The target is the zinc-finger region of an IS204/IS1001/IS1096/IS1165 family transposase from Clostridia. The site lies mostly on its β-strands, where aromatic and aliphatic side chains sit alongside charged ones, and the binder is a nanobody.

Target sequence: MQINNNFIKKLLDLQDLDIIYFNVNNGIFNIFATSSNKQVYCPRCGHITNKVHDRRYQDYEHLPIWNLKTIISLEIKRYKCSCNPEHPFTETFNFIRKHQRRTIAYEKYIFTLAHKNTIQNVADIIGISHGACQRIYNFYAKDKLESLEPEPLTLLGIDDIANVKVIITIQ

Starting nanobody: EVQLVESGGGVVQPGGSLRLSCVASRITISNSDMAWYRQTPGNQRDWLATIYPPNVTKYADSVKGRFTVSRDNAKNTVYLQMNSLRPEDTALYYCRDQRGQYWGQGTLVTVSS

This is the structural model for those sequences.
Amino acid sequence: MQINNNFIKKLLDLQDLDIIYFNVNNGIFNIFATSSNKQVYCPRCGHITNKVHDRRYQDYEHLPIWNLKTIISLEIKRYKCSCNPEHPFTETFNFIRKHQRRTIAYEKYIFTLAHKNTIQNVADIIGISHGACQRIYNFYAKDKLESLEPEPLTLLGIDDIANVKVIITIQ
Amino acid sequence: EVQLVESGGGVVQPGGSLRLSCVASRITISNSDMAWYRQTPGNQRDWLATIYPPNVTKYADSVKGRFTVSRDNAKNTVYLQMNSLRPEDTALYYCRDQRGQYWGQGTLVTVSS
């Protein structure tokens, strides 16, 4: 069986992603990818544009594959729209958070580990700083609480004080 | 420091062909994402084509089928073969190391009718 781009794409199962190429170098699984979308909606006017202004690359650490540190090197396009041609805008991806260094899937894995481990133990396991681990935990703990605080019509049986402070303070 | 030197620009008639060259130093192009851009007066640089390892290519719609990017790893050189040239292809053409964000100084192509 040959490992090819289609195999890697299926393995990652990330939305709207095309694999350009991949390698294993110095024990790191490097995956070079781009958006499969050839056009985007302009965030200012809502019209579609396919005019690429430029391209840049950002690395995101993903869940390990076969125990290899896995890096997605993402080609990120900026687009021009006729409504404001002097101010290009950056495409977005649903599997990463802006200004982060890890995929959402990896951040969620880190958050899951923290349910049964101290923040320091998780940081040691993952190989990141305590501060980075704490920030990831805090983001998803707050996000989880906001998603669990239903509108008043759906709060029957849920205690308003349930788990907000406990989740944040359990180490 | 990385240097990229474009050459092969010149004046050509509509329908003609040119091959641009980009000689790289201080990087190994076989492992690099190398791209071609062009710029017309008063406008920003527009992406044309990229060649990725090992030889994956992608093109802007405006040049697909007419332009071909290739490389010669032994010469550490990237090429842009431009066929069926049109007056609107008149521009300053740049080579770029995409990941390193290095630019060449450009080579001028003029398609005059």

All structures and binding effects here are computed predictions, not experimental measurements. Numbering runs sequentially along each chain rather than by an antibody scheme.

At the start, CDR1 and CDR2 meet the target around I20 and Y21, CDR3 reaches target F32, R55, Y57 and S73, and the framework adds further contacts. Each design is compared with its parent, the best design so far.

## Design 1: D33I and V56Y

With D33I in CDR1 and V56Y in CDR2, the nanobody is predicted to bind much more tightly. Position 33 trades a hydrogen bond to target Y21 for nonpolar contact with target F32 and Y57. Position 56 keeps target I20 and also reaches Y21.

The pose shifts too: binder Y52 leaves target Y21 and E75 for F32 and Y57, and binder P53 loses target Y21. Better coverage of the aromatic surface may explain the gain, though neither replacement is isolated. Both carry forward.

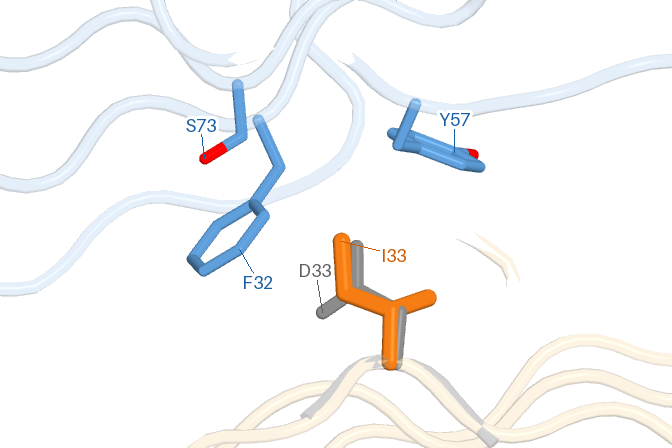
D33I near target F32, Y57 and S73, with the old binder laid onto the new pose (old side chain gray, new orange, target residues blue). In every panel, a dashed line is a polar contact in that particular model; some don't hold up in repeat predictions, and the text doesn't count them.

## Design 2: Q98M

Q98M in CDR3 gives tighter predicted binding. Both residues rest against target Y57 and form a backbone-to-backbone hydrogen bond with it, but methionine also contacts target R55. Its flexible, nonpolar chain probably suits the hydrocarbon stretch of that arginine. This becomes the parent.

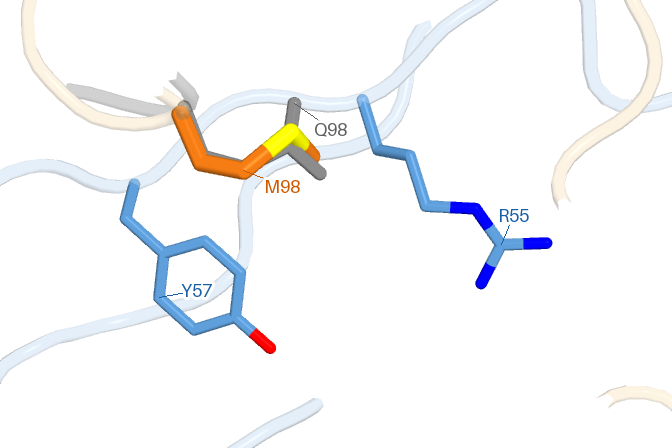
Q98M beside target R55 and Y57.

## Design 3: Y52E and R99L

Combining Y52E in CDR2 with R99L in CDR3 yields a design predicted to bind much more weakly, with no reliable pose. In the parent, Y52 lies against target I20, F32 and Y57, an unlikely home for a carboxylate. Binder R99 forms a salt bridge to target D59 and a hydrogen bond to target S73, which a leucine side chain cannot do. Either replacement could be responsible, and neither is kept.

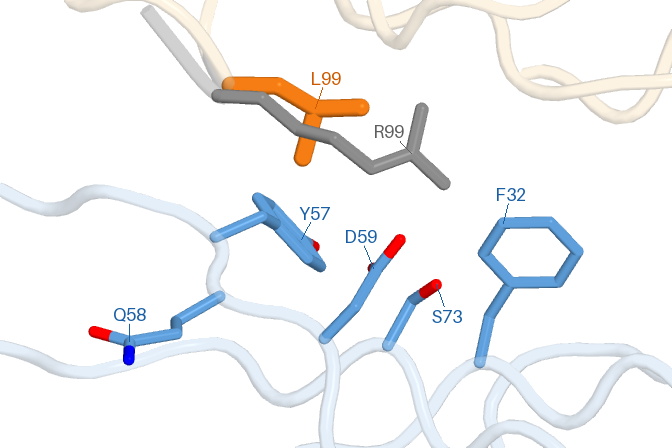
R99L laid onto the earlier pose, near target Y57, D59 and S73.

## Design 4: R96K and M98K

Two CDR3 lysines, R96K and M98K, weaken predicted binding sharply. The pose moves, and where R96 hydrogen-bonds to the backbone of target R55, K96 only grazes that residue. Binder K98 holds on to target Y57 but loses R55, perhaps through repulsion between positive charges. The two effects cannot be separated here, and the parent stays.

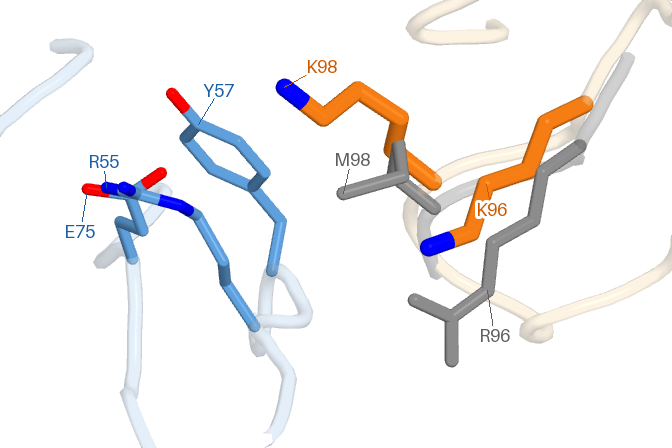
R96K and M98K with target R55, Y57 and E75.

## Design 5: M98L and Q101E

The CDR3 pair M98L and Q101E is predicted to bind more weakly. Leucine preserves the contacts with target Y57 but not R55, possibly because its branched chain has less reach. Binder Q101 lies against target R56, whereas E101 finds no lasting partner despite its complementary charge. Either loss may matter, and both replacements are dropped.

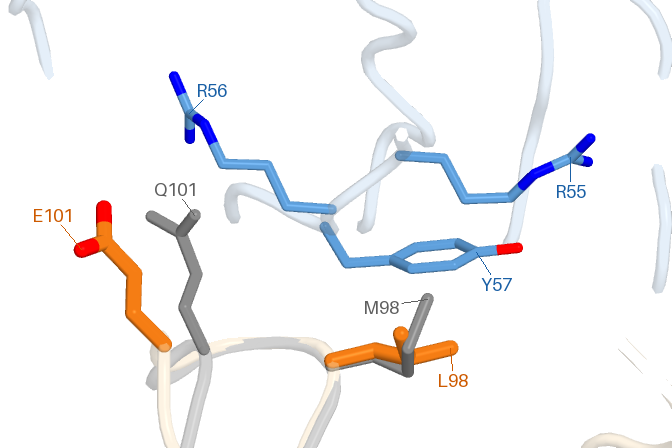
M98L and Q101E beside target R55, R56 and Y57.

## Design 6: P53V and R96T

Predicted binding is much weaker with P53V in CDR2 and R96T in CDR3. Valine retains the backbone hydrogen bond to target N23 but loses proline's contact with target F32. Threonine, presumably too short, gives up the bond to the target R55 backbone and makes no consistent contact. The cost cannot be assigned to either alone, and the parent stands.

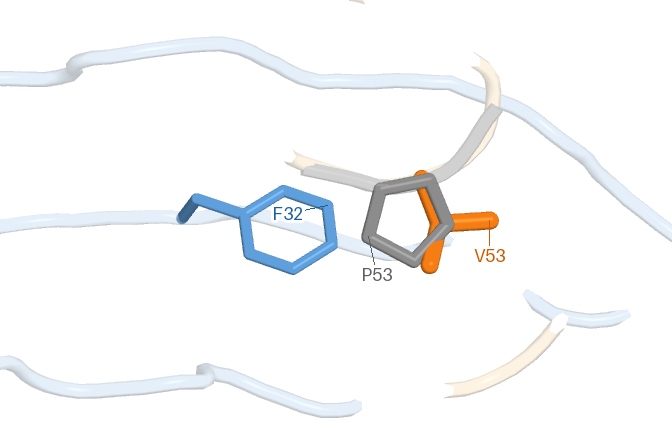
P53V next to target F32.

## Design 7: Y56F and M98D

With Y56F and M98D, the nanobody is predicted to bind far more weakly and cannot be placed with confidence. In the parent, Y56 touches target Y21, and M98 lies against target R55 and Y57. Phenylalanine removes only a hydroxyl, while aspartate puts a short, charged group in place of a long nonpolar one, making it the likelier suspect on chemical grounds. Neither is kept.

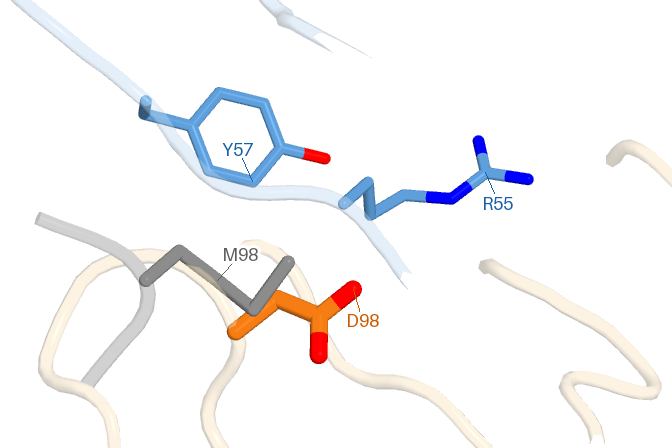
M98D beside target R55 and Y57.

## Design 8: R99E

R99E alone makes predicted binding much weaker and leaves the pose uncertain. The parent's arginine lies along target Y57, pairs with target D59 and hydrogen-bonds to target S73. Glutamate would face D59 with a like charge, plausibly turning attraction into repulsion. Arginine stays.

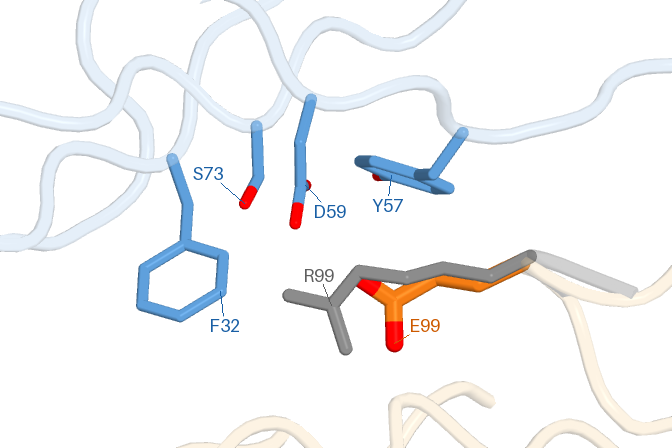
R99E laid onto the earlier pose, near target Y57, D59 and S73.

## Design 9: Y56F

On its own, Y56F is predicted to bind about as tightly as the parent. The ring still meets target Y21 and now also I20, so the hydroxyl seems dispensable. Because design 7 has the same parent, this points to M98D as the source of that loss. Y56F is not carried forward.

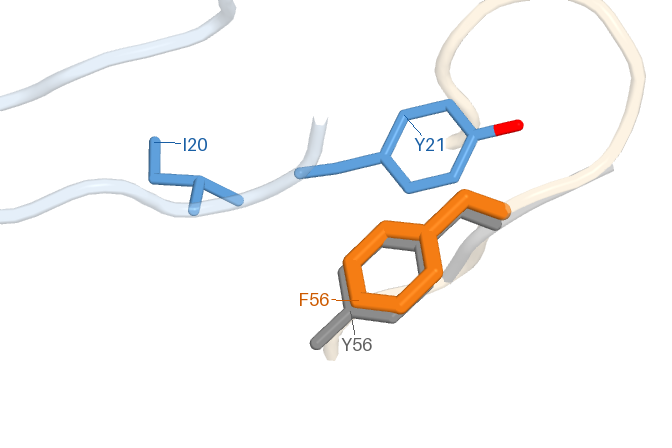
Y56F beside target I20 and Y21.

## Design 10: Y52F and Y56G

Together, Y52F and Y56G in CDR2 tighten predicted binding. Binder F52 loses tyrosine's hydrogen bond to target Y57 but stays against target I20, F32 and Y57 and adds Y21, which G56 now only brushes.

Elsewhere, binder W47 gains contact with target R55, binder P54 meets target N23, and binder N55 forms a backbone hydrogen bond to target Y21, while binder Q101 leaves target R56. Removing the bulky side chain may let the loop settle around a less polar ring, but the credit belongs to the pair. This is the new parent.

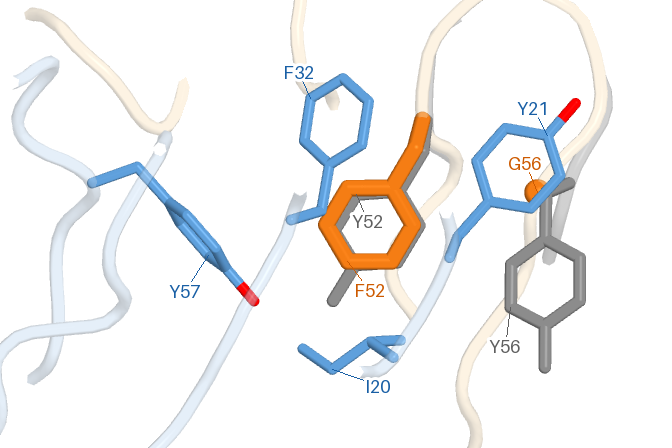
Y52F and Y56G with target I20, Y21, F32 and Y57.

## Design 11: R96S

The R96S design is predicted to bind much more weakly, and no dependable pose emerges. Serine probably cannot span the distance that arginine covers to the target R55 backbone. That suggests threonine also contributes to the loss in design 6. The parent keeps R96.

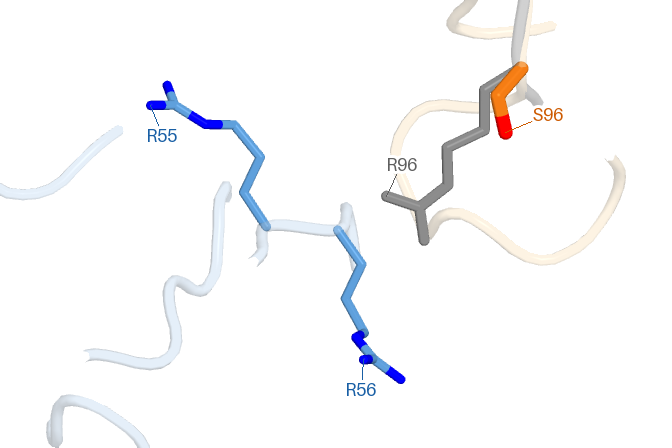
R96S laid onto the earlier pose, near target R55 and R56.

## Design 12: N55D and R99Y

N55D in CDR2 plus R99Y in CDR3 greatly weakens predicted binding and leaves the placement unresolved. The parent's N55 bonds to target Y21 through its backbone, which aspartate could in principle also do. Tyrosine at 99 cannot reproduce the salt bridge to target D59. That fits design 8, although the new charge at 55 may also contribute. Both are discarded.

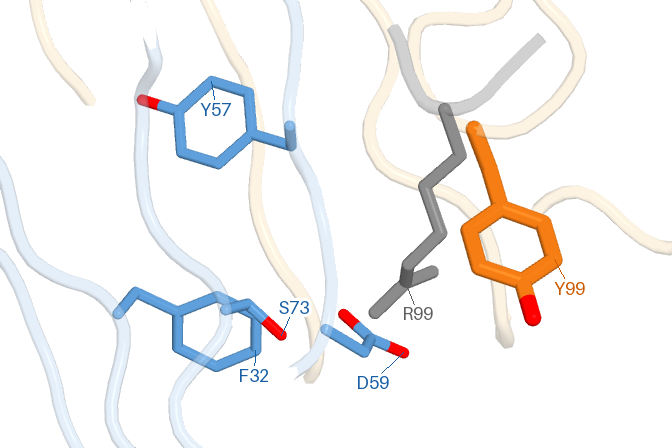
R99Y laid onto the earlier pose, near target Y57, D59 and S73.

## Design 13: P54S and M98Q

Carrying P54S in CDR2 and the reversion M98Q, the nanobody is predicted to bind much more weakly. Serine exchanges proline's close fit against target Y21 and N23 for a hydrogen bond to N23, and neighbouring binder N55 loses its bond to target Y21. Glutamine gives up the target R55 contact gained in design 2, which likely explains part of the drop. A looser CDR2 may add to it. The parent is retained.

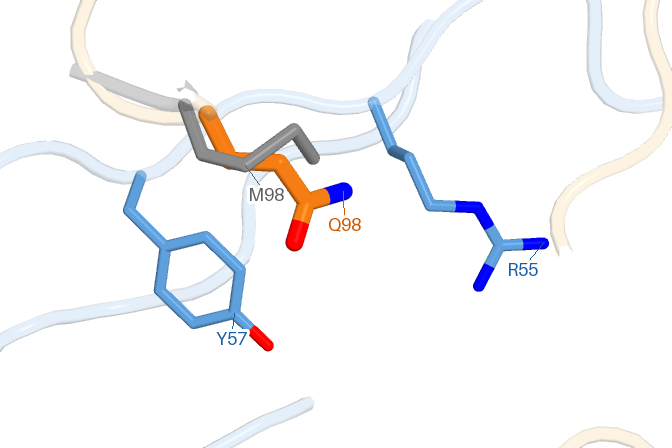
M98Q beside target R55 and Y57.

## Design 14: R96K

R96K by itself leaves predicted binding essentially unchanged. Lysine maintains the hydrogen bond to the target R55 backbone, and binder Q101 regains target R56. A long, positive donor appears sufficient. The loss in design 4 may therefore come from M98K or the combination, though the parents differ. Arginine remains.

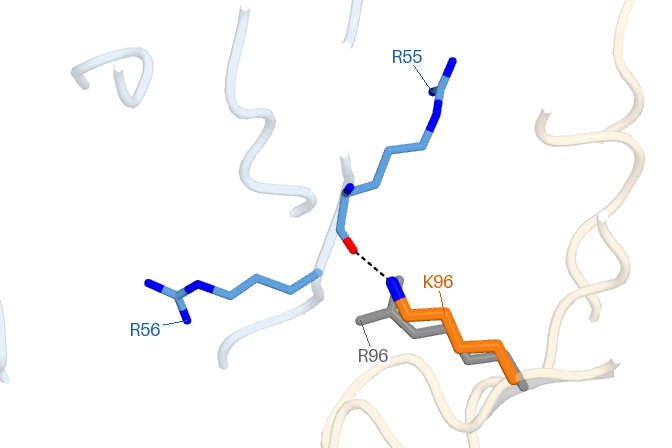
R96K beside target R55 and R56.

## Design 15: P53L

With P53L in CDR2, the design is predicted to bind more weakly. Leucine keeps both the backbone hydrogen bond to target N23 and the contact with target F32, so the contacts do not explain the result. Proline may help by restraining the loop, and it stays.

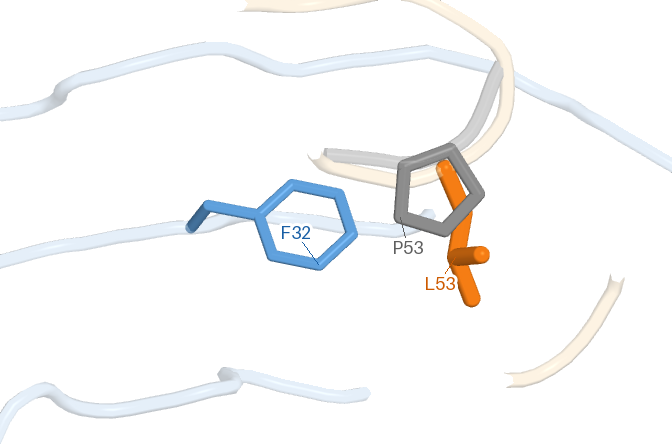
P53L next to target F32.

## What the target favors

Design 10 is the best overall. It carries D33I, Y52F, V56G and Q98M, has a confidently modelled interface, and is predicted to bind much more tightly than the starting nanobody.

Final sequence: EVQLVESGGGVVQPGGSLRLSCVASRITISNSIMAWYRQTPGNQRDWLATIFPPNGTKYADSVKGRFTVSRDNAKNTVYLQMNSLRPEDTALYYCRDMRGQYWGQGTLVTVSS

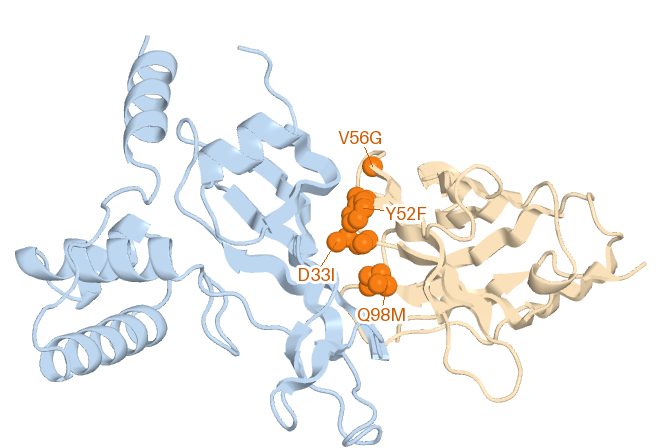
The final complex, with the target pale blue, the binder pale orange and side chains that differ from the start as orange spheres.

The predictions favor nonpolar coverage of target I20, Y21, F32 and Y57, supplied by binder I33 and F52 with the prolines at 53 and 54. Binder position 56 needs no side chain when F52 is present. In the framework, W47 contacts target R55, and Q44 hydrogen-bonds to target V52 and K80, while CDR2 K58 pairs with target E75.

In CDR3, they favor arginine or lysine at 96 to reach the target R55 backbone, methionine at 98 to span target R55 and Y57, and arginine at 99 to engage target D59 and S73. They argue against short side chains at 96, charge at 98, loss of the positive charge at 99 and replacement of P53. An acid at 52 and serine at 54 also look unfavorable, though each appears only alongside another replacement.